# Designing a nanobody against an Arm DNA-binding domain

The target is an Arm DNA-binding domain-containing protein from Sphingomonadaceae. The site spans a helix, neighbouring strands and nearby loops, mixing hydrophobic and charged side chains. The binder is a 113-residue nanobody.

Target sequence: MVLTDTAIRNAKPADKPYKVTDSQGLYLLVNPRGSKLWRIKYRIDGVERKLSLGAYPEITLAEARAARDVKRRSKGTPDRRRRGTPFSDNMMLVC

Starting nanobody: DVQLQASGGGSVQAGGSLRLSCVASQNISSLLDMGWYRQVPGSQRERVALIDDVGTNYAGSVEGRFTISRDNAKNSIYLQMNNLKPEDSAVYYCRALRFREYWGQGTQVTVSS

In silico complex, binder last:
Amino acid sequence: MVLTDTAIRNAKPADKPYKVTDSQGLYLLVNPRGSKLWRIKYRIDGVERKLSLGAYPEITLAEARAARDVKRRSKGTPDRRRRGTPFSDNMMLVC
Amino acid sequence: DVQLQASGGGSVQAGGSLRLSCVASQNISSLLDMGWYRQVPGSQRERVALIDDVGTNYAGSVEGRFTISRDNAKNSIYLQMNNLKPEDSAVYYCRALRFREYWGQGTQVTVSS
């Protein structure tokens, strides 16, 4: 599943916060007041954490994806077992 | 781009303490995370400690002995290293993430028996 800038711009506020998911742990949180906040979900030492990255459009989709990719590829983070076994250590993005 | 300048390395006897500092060229509040890595020649860099808006994380081998901290006003992170052991000897690197990975110059830590 892949977001587009058009889909992001057209995401309407709802009564409660909701997520619009891109891929590999990156999602946009759409708040009732209209703010659109990037979040990166990842695991470290088996614990899931969620980082706030900043607001759309100050942080573009391309920039948000770059941050996700960098976080995913951080050296020195032990890799969790998964098929394809990349070198990512204990930091791994989750969806 | 983010420039990182690490300092505070040196030689100490086992059981001693050192404090590393890393200064960033821009507001660290805009960074995804920062941290310390170390490398012994012939090995991969390994994570020592990370700090972000969610919290801290330590490698198991240093937990309870090392403390990472952040001072946003000084655009700096620190690594307080206590009860140092010879196996802590390495080049220590400061790293920052935003939309890419940024590395500082290494600072040598040498712990003698």

Every structure here is computed, and every gain, loss or tie is an estimate with no measurement behind it. Residues are numbered sequentially along each chain, without an antibody numbering scheme. Replacements are always in the binder, and each variant is compared with the parent, the best design so far.

## G55D, R98F and R100M

Q: Binder G55 in CDR2 grazes target R49, while R98 and R100 in CDR3 graze target A67 and V70. What do G55D, R98F and R100M do together?

A: The variant ranks far lower and is dropped. It has no reliable modelled position on the target, so contacts cannot explain the loss, and no single replacement can be blamed.

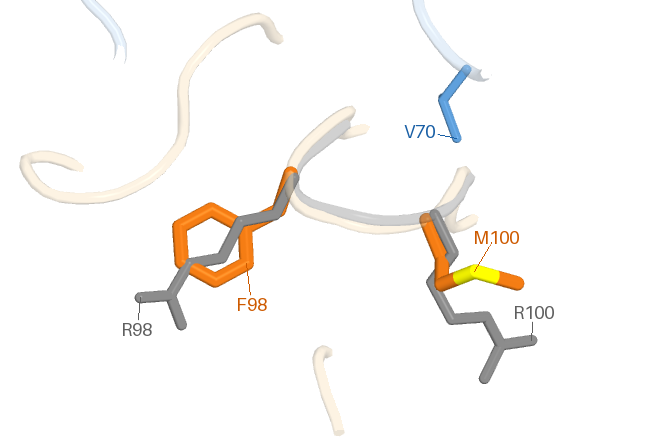
R98F and R100M near target V70, overlaid on the parent's pose, with old side chains gray, new ones orange and target residues blue. Here and below, any dashes link polar atoms that lie close in one sampled model; the description keeps to bonds found in a majority of the models.

## F99D

Q: In CDR3, F99 rests against target I59, E63 and A67. How does F99D fare?

A: Predicted affinity is lower, and the parent stays. The binder's placement becomes uncertain. Aspartate probably offers too little nonpolar surface, and it would bring a negative charge close to target E63.

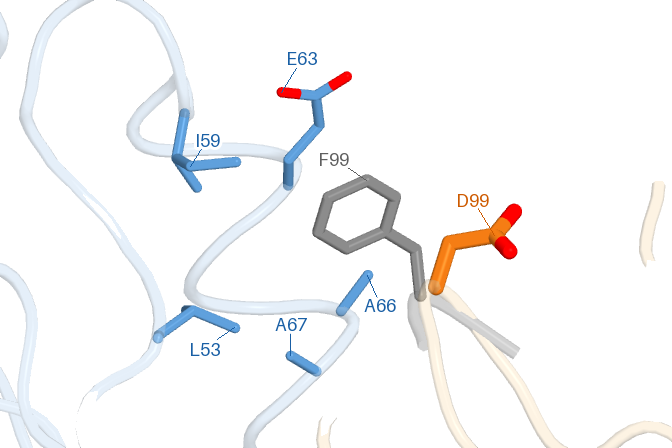
F99D overlaid on the parent's pose, near target I59, E63 and A67.

## L32F, L50E and E101I

Q: CDR1's L32 touches target I40, L51 and K71. CDR2's L50 brushes target I44, and CDR3's E101 brushes target V70 and S74. What comes of L32F, L50E and E101I?

A: The modelled interface improves greatly, and this variant becomes the parent. In a shifted pose, F32 lies against target L51, L53 and A67, E50 forms a salt bridge with target K71, and I101 settles onto target V70 and S74. Framework R47 gains contact with target I44, while binder V54 leaves target R49 and L51.

Each new side chain seems to suit its neighbours, nonpolar with nonpolar and acid with base, but this variant cannot divide the credit.

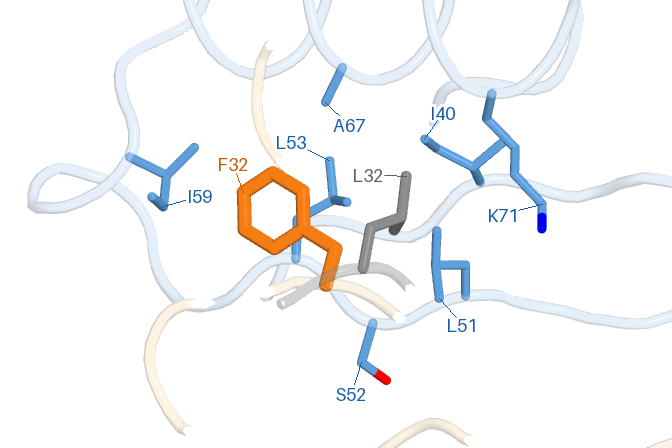
L32F among target I40, L51, L53, A67 and K71.

## F32M

Q: Binder F32 now covers target L51, L53 and A67. What is the effect of F32M?

A: This is a much poorer predicted binder, so F32 stays. Methionine reaches the same residues, but the pose moves and binder R95 loses its hydrogen bonds to target S74. A flexible chain may seat less firmly here than a flat, rigid ring.

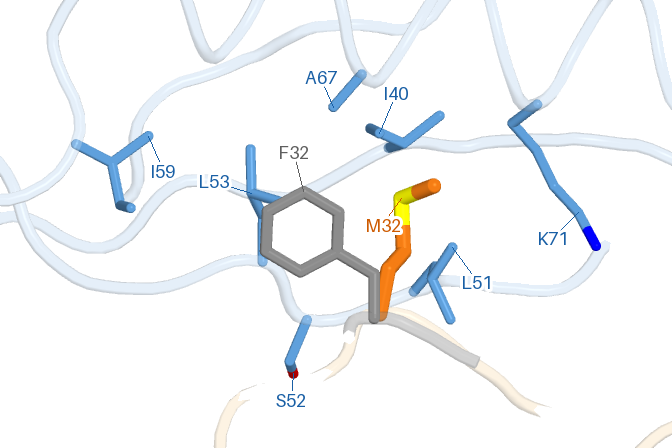
F32M beside target L51, L53 and A67.

## L97Y

Q: L97 in CDR3 leans on V70 and K71 of the target helix. What happens with L97Y?

A: Predicted affinity is far lower, and leucine is kept. No dependable pose emerges. Tyrosine may simply be too bulky for a spot so close to the helix.

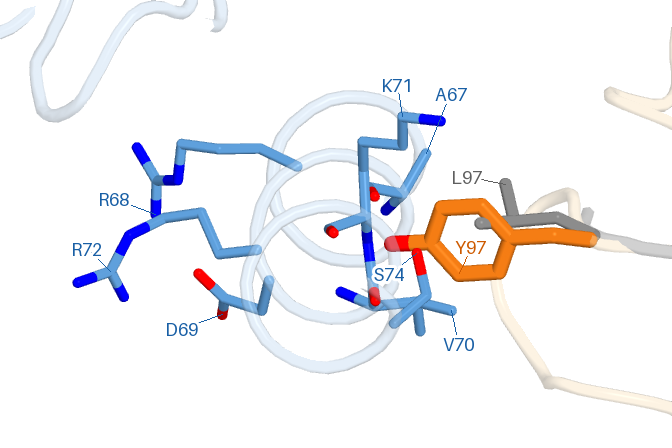
L97Y overlaid on the parent's pose, near target V70, K71 and S74.

## F32L

Q: F32L restores the starting residue where the ring meets target L51, L53 and A67, leaving binder E50 and I101 in place. How does it compare?

A: It ranks far lower and is discarded. L32 touches target L51, A67 and K71 but misses L53. The binder shifts, breaking the salt bridges from its E50 to target K71 and its R47 to target D45, though its D52 picks up K71.

This isolates F32 as important in this parent, perhaps because the ring holds a pose that suits the other contacts.

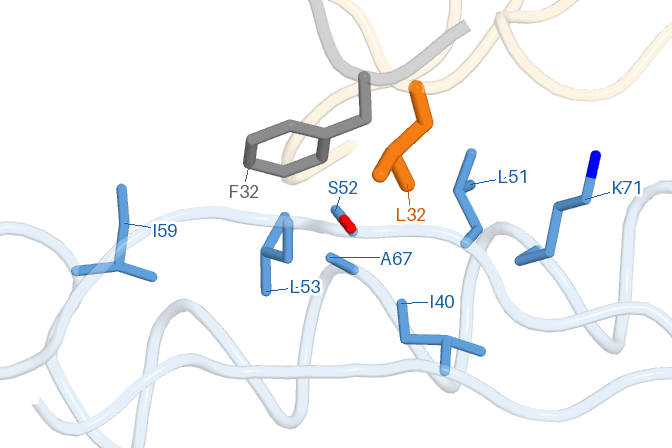
F32L with target L51, L53, A67 and K71.

## Y58H, F99Y and I101L

Q: CDR2's Y58 skims target D45, F99 contacts target I59 and E63, and I101 contacts target V70 and S74. Where do Y58H, F99Y and I101L leave the design?

A: The set is predicted to be tolerated, with no real gain, so the parent stands. H58 still skims D45, Y99 keeps E63 but loses I59, and L101 keeps isoleucine's partners. These may be conservative swaps, although opposing effects could be cancelling.

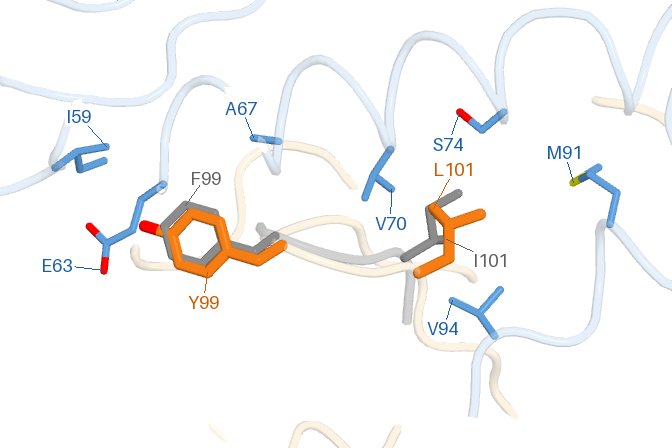
F99Y and I101L near target I59, E63, V70 and S74.

## I101P

Q: Binder I101 sits against target V70 and S74. What does I101P do there?

A: The modelled interface deteriorates sharply, and I101 remains. The complex cannot be placed with confidence. Proline restricts the backbone and lacks the reach of isoleucine or leucine, so it may distort CDR3 while uncovering V70.

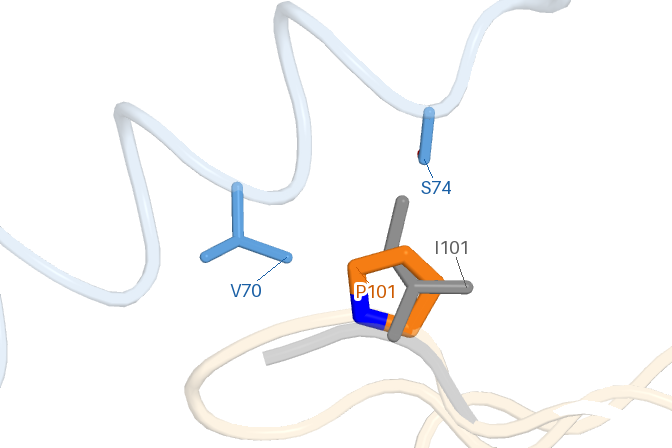
I101P overlaid on the parent's pose, beside target V70 and S74.

## D33E

Q: D33 in CDR1 touches target L51 and forms a salt bridge with target K71. How does D33E fare?

A: Predicted affinity is higher, making this the new parent. E33 keeps the bridge and gives up L51, while binder R95 loses a hydrogen bond to target S74 as the pose adjusts. The contacts alone do not explain the gain, but the longer acid may meet the lysine with less strain.

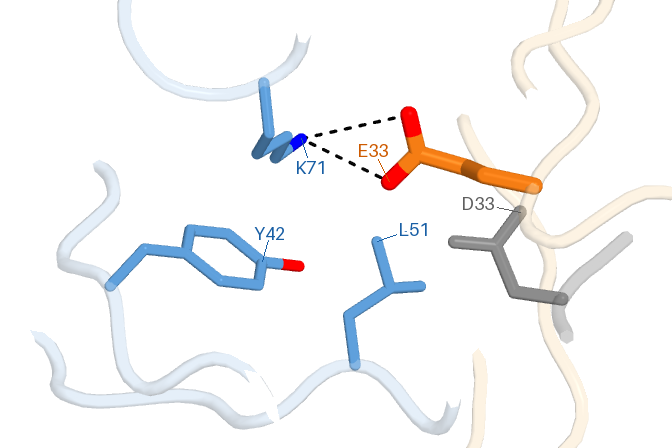
D33E with target Y42, L51 and K71.

## F32S, R100Y and Y102L

Q: F32 contacts target L51, L53 and A67. In CDR3, R100 hardly reaches target V70, and Y102 has no consistent partner. What follows from F32S, R100Y and Y102L?

A: The combination is predicted to be highly damaging and is dropped. S32 keeps L51 and hydrogen-bonds to the backbone of target S52, but loses L53 and A67. Y100 meets M91 and M92 in the target's tail, and L102 meets N90 there. Losing the ring is a plausible cause, given the single replacements at 32, though it is not isolated here.

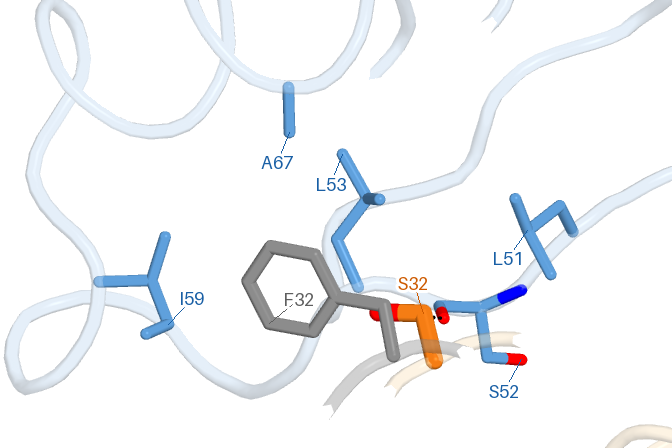
F32S near target L51, S52, L53 and A67.

## F99Y

Q: In this parent, F99 lies against target E63 and A67. What does F99Y do alone?

A: It ranks about level, and F99 is retained. Y99 keeps both contacts, and a shift brings binder F32 against target I59. The ring appears to do the work, with the hydroxyl making little difference.

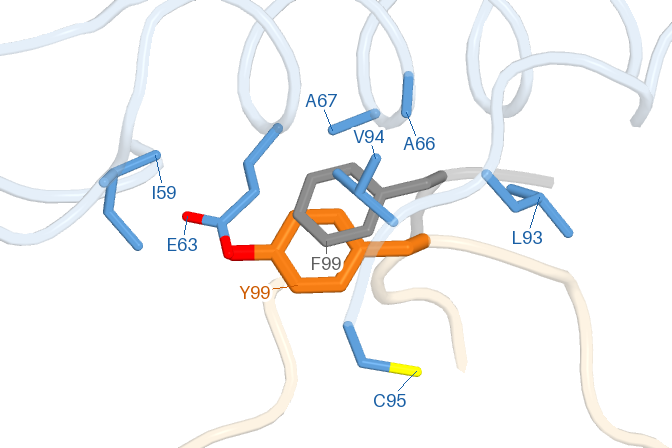
F99Y beside target I59, E63 and A67.

## D52S

Q: CDR2's D52 rests on target L51. What is the result of D52S?

A: Predicted affinity is essentially unchanged, so the parent stays. Serine only brushes L51 in a shifted pose. Neither that contact nor the charge at 52 seems to matter much in this design.

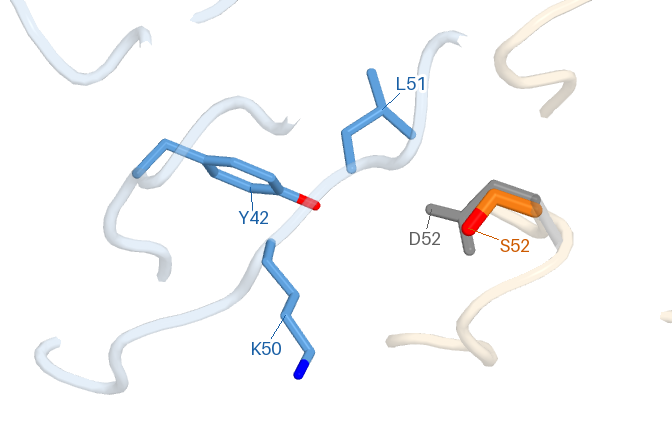
D52S near target Y42, K50 and L51.

## F32L, N57H and R100G

Q: F32 covers target L51, L53 and A67, CDR2's N57 touches target I44, and R100 grazes target V70. How do F32L, N57H and R100G fare together?

A: The result is a far poorer predicted binder and is not carried forward. Each new residue keeps its predecessor's partners, yet the pose moves, and binder E50 and R47 again lose their bridges to target K71 and D45. The resemblance to F32L alone points to leucine, without clearing the other replacements.

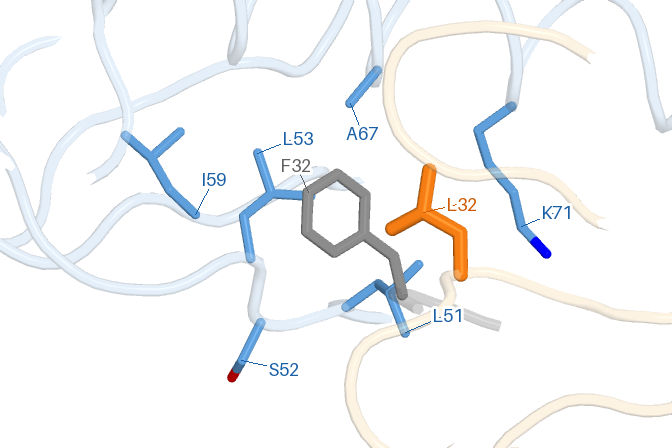
F32L among target L51, L53, A67 and K71.

## F32Y

Q: F32Y adds a hydroxyl to the ring that meets target L51, L53 and A67. What is the effect?

A: Predicted affinity is lower, though the drop is smaller than with methionine or leucine, and F32 stays. Y32 has the same partners in a shifted pose. The ring probably preserves much of the fit, while the hydroxyl may sit awkwardly among nonpolar neighbours.

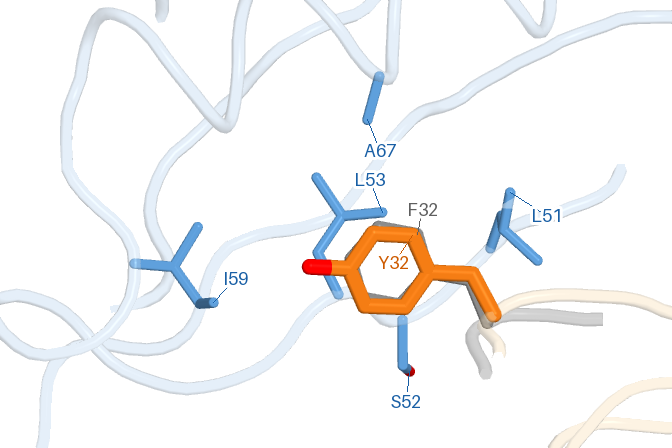
F32Y against target L51, L53 and A67.

## F99N

Q: Binder F99 contacts target E63 and A67. What happens with F99N?

A: This replacement is predicted to be damaging and is left behind. N99 loses both contacts and only skims target V70. Neutral asparagine and charged aspartate both lose ground where tyrosine holds level, suggesting that aromatic surface matters here beyond any effect of charge.

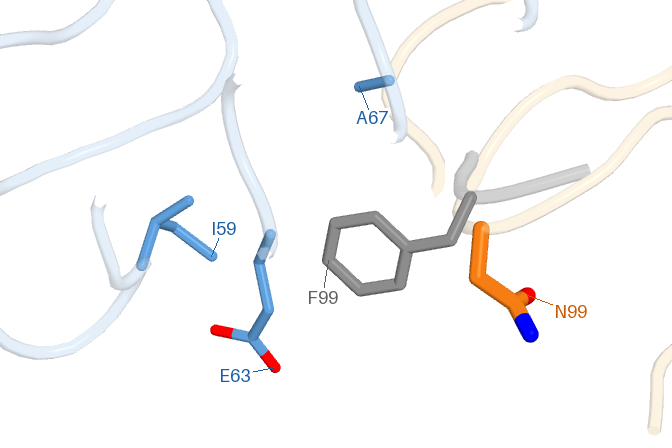
F99N near target I59, E63 and A67.

## V54D

Q: V54 in CDR2 now makes only glancing contact with target K50 and S52. What does V54D do?

A: It is predicted to be advantageous and joins the parent. D54 forms a salt bridge with K50 and hydrogen-bonds to both the side chain and backbone of S52. Binder R95 also regains its hydrogen bond to target S74. The carboxylate likely uses polar partners on this strand that valine cannot engage.

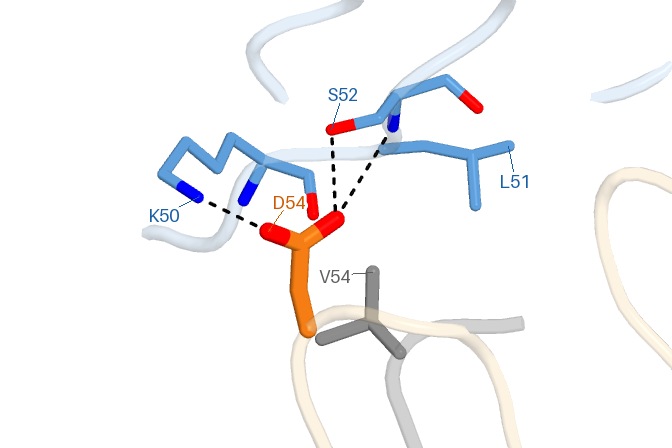
V54D with target K50, L51 and S52.

## T56Y

Q: CDR2's T56 makes a backbone hydrogen bond with target R49. How does T56Y compare?

A: The modelled interface is about as good as before, and T56 stays. Y56 makes the same bond. Because that bond runs through the backbone, the side chain probably matters little.

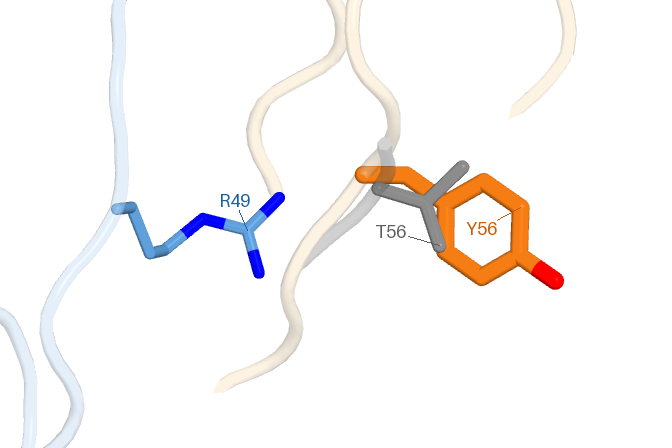
T56Y beside target R49.

## L97G

Q: Binder L97 lies against target V70 and K71. What comes of L97G?

A: The variant ranks far lower, with no trustworthy pose, and the parent is kept. Glycine removes the nonpolar side chain and may loosen CDR3. Together with the tyrosine result, this suggests a need for a hydrophobe of about leucine's size.

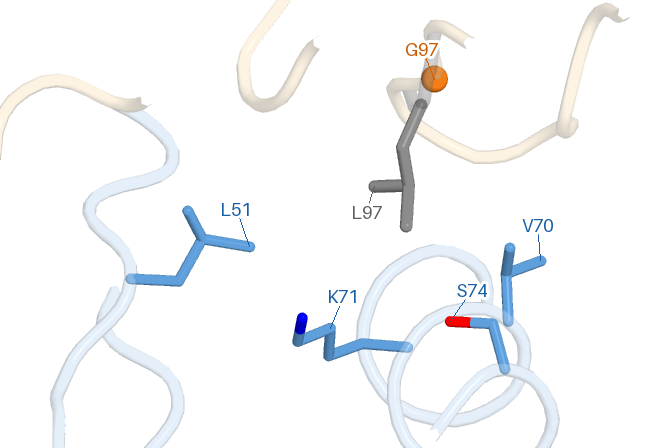
L97G overlaid on the parent's pose, near target L51, V70, K71 and S74.

## What this target wants from a binder

The best design carries L32F, D33E, L50E, V54D and E101I. It ranks far higher than the start, and its interface is predicted with confidence.

Final nanobody: DVQLQASGGGSVQAGGSLRLSCVASQNISSLFEMGWYRQVPGSQRERVAEIDDDGTNYAGSVEGRFTISRDNAKNSIYLQMNNLKPEDSAVYYCRALRFRIYWGQGTQVTVSS

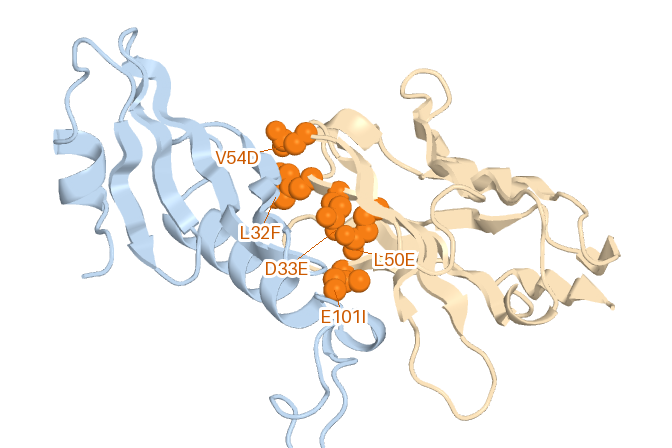
The final complex, with the target pale blue, the binder pale orange and side chains that differ from the start as orange spheres.

The predictions favor a hydrophobic centre. Binder position 32 prefers phenylalanine against target L51, L53 and A67, and 97 prefers leucine against target V70 and K71. Position 99 takes phenylalanine or tyrosine near target I59 and E63. At 101, isoleucine covers target V70, and leucine appears acceptable, though it is tried only alongside other replacements.

Around that centre, the models favor acids facing the target's lysines: binder E33 and E50 toward K71, and D54 toward K50 and S52. Binder R47 pairs with target D45 and binder R95 hydrogen-bonds to target S74, but neither is tested by replacement. Positions 52 and 56 each accept the alternative tried.

The predictions argue against methionine, leucine or tyrosine at 32, glycine or tyrosine at 97, small polar residues at 99, and proline at 101.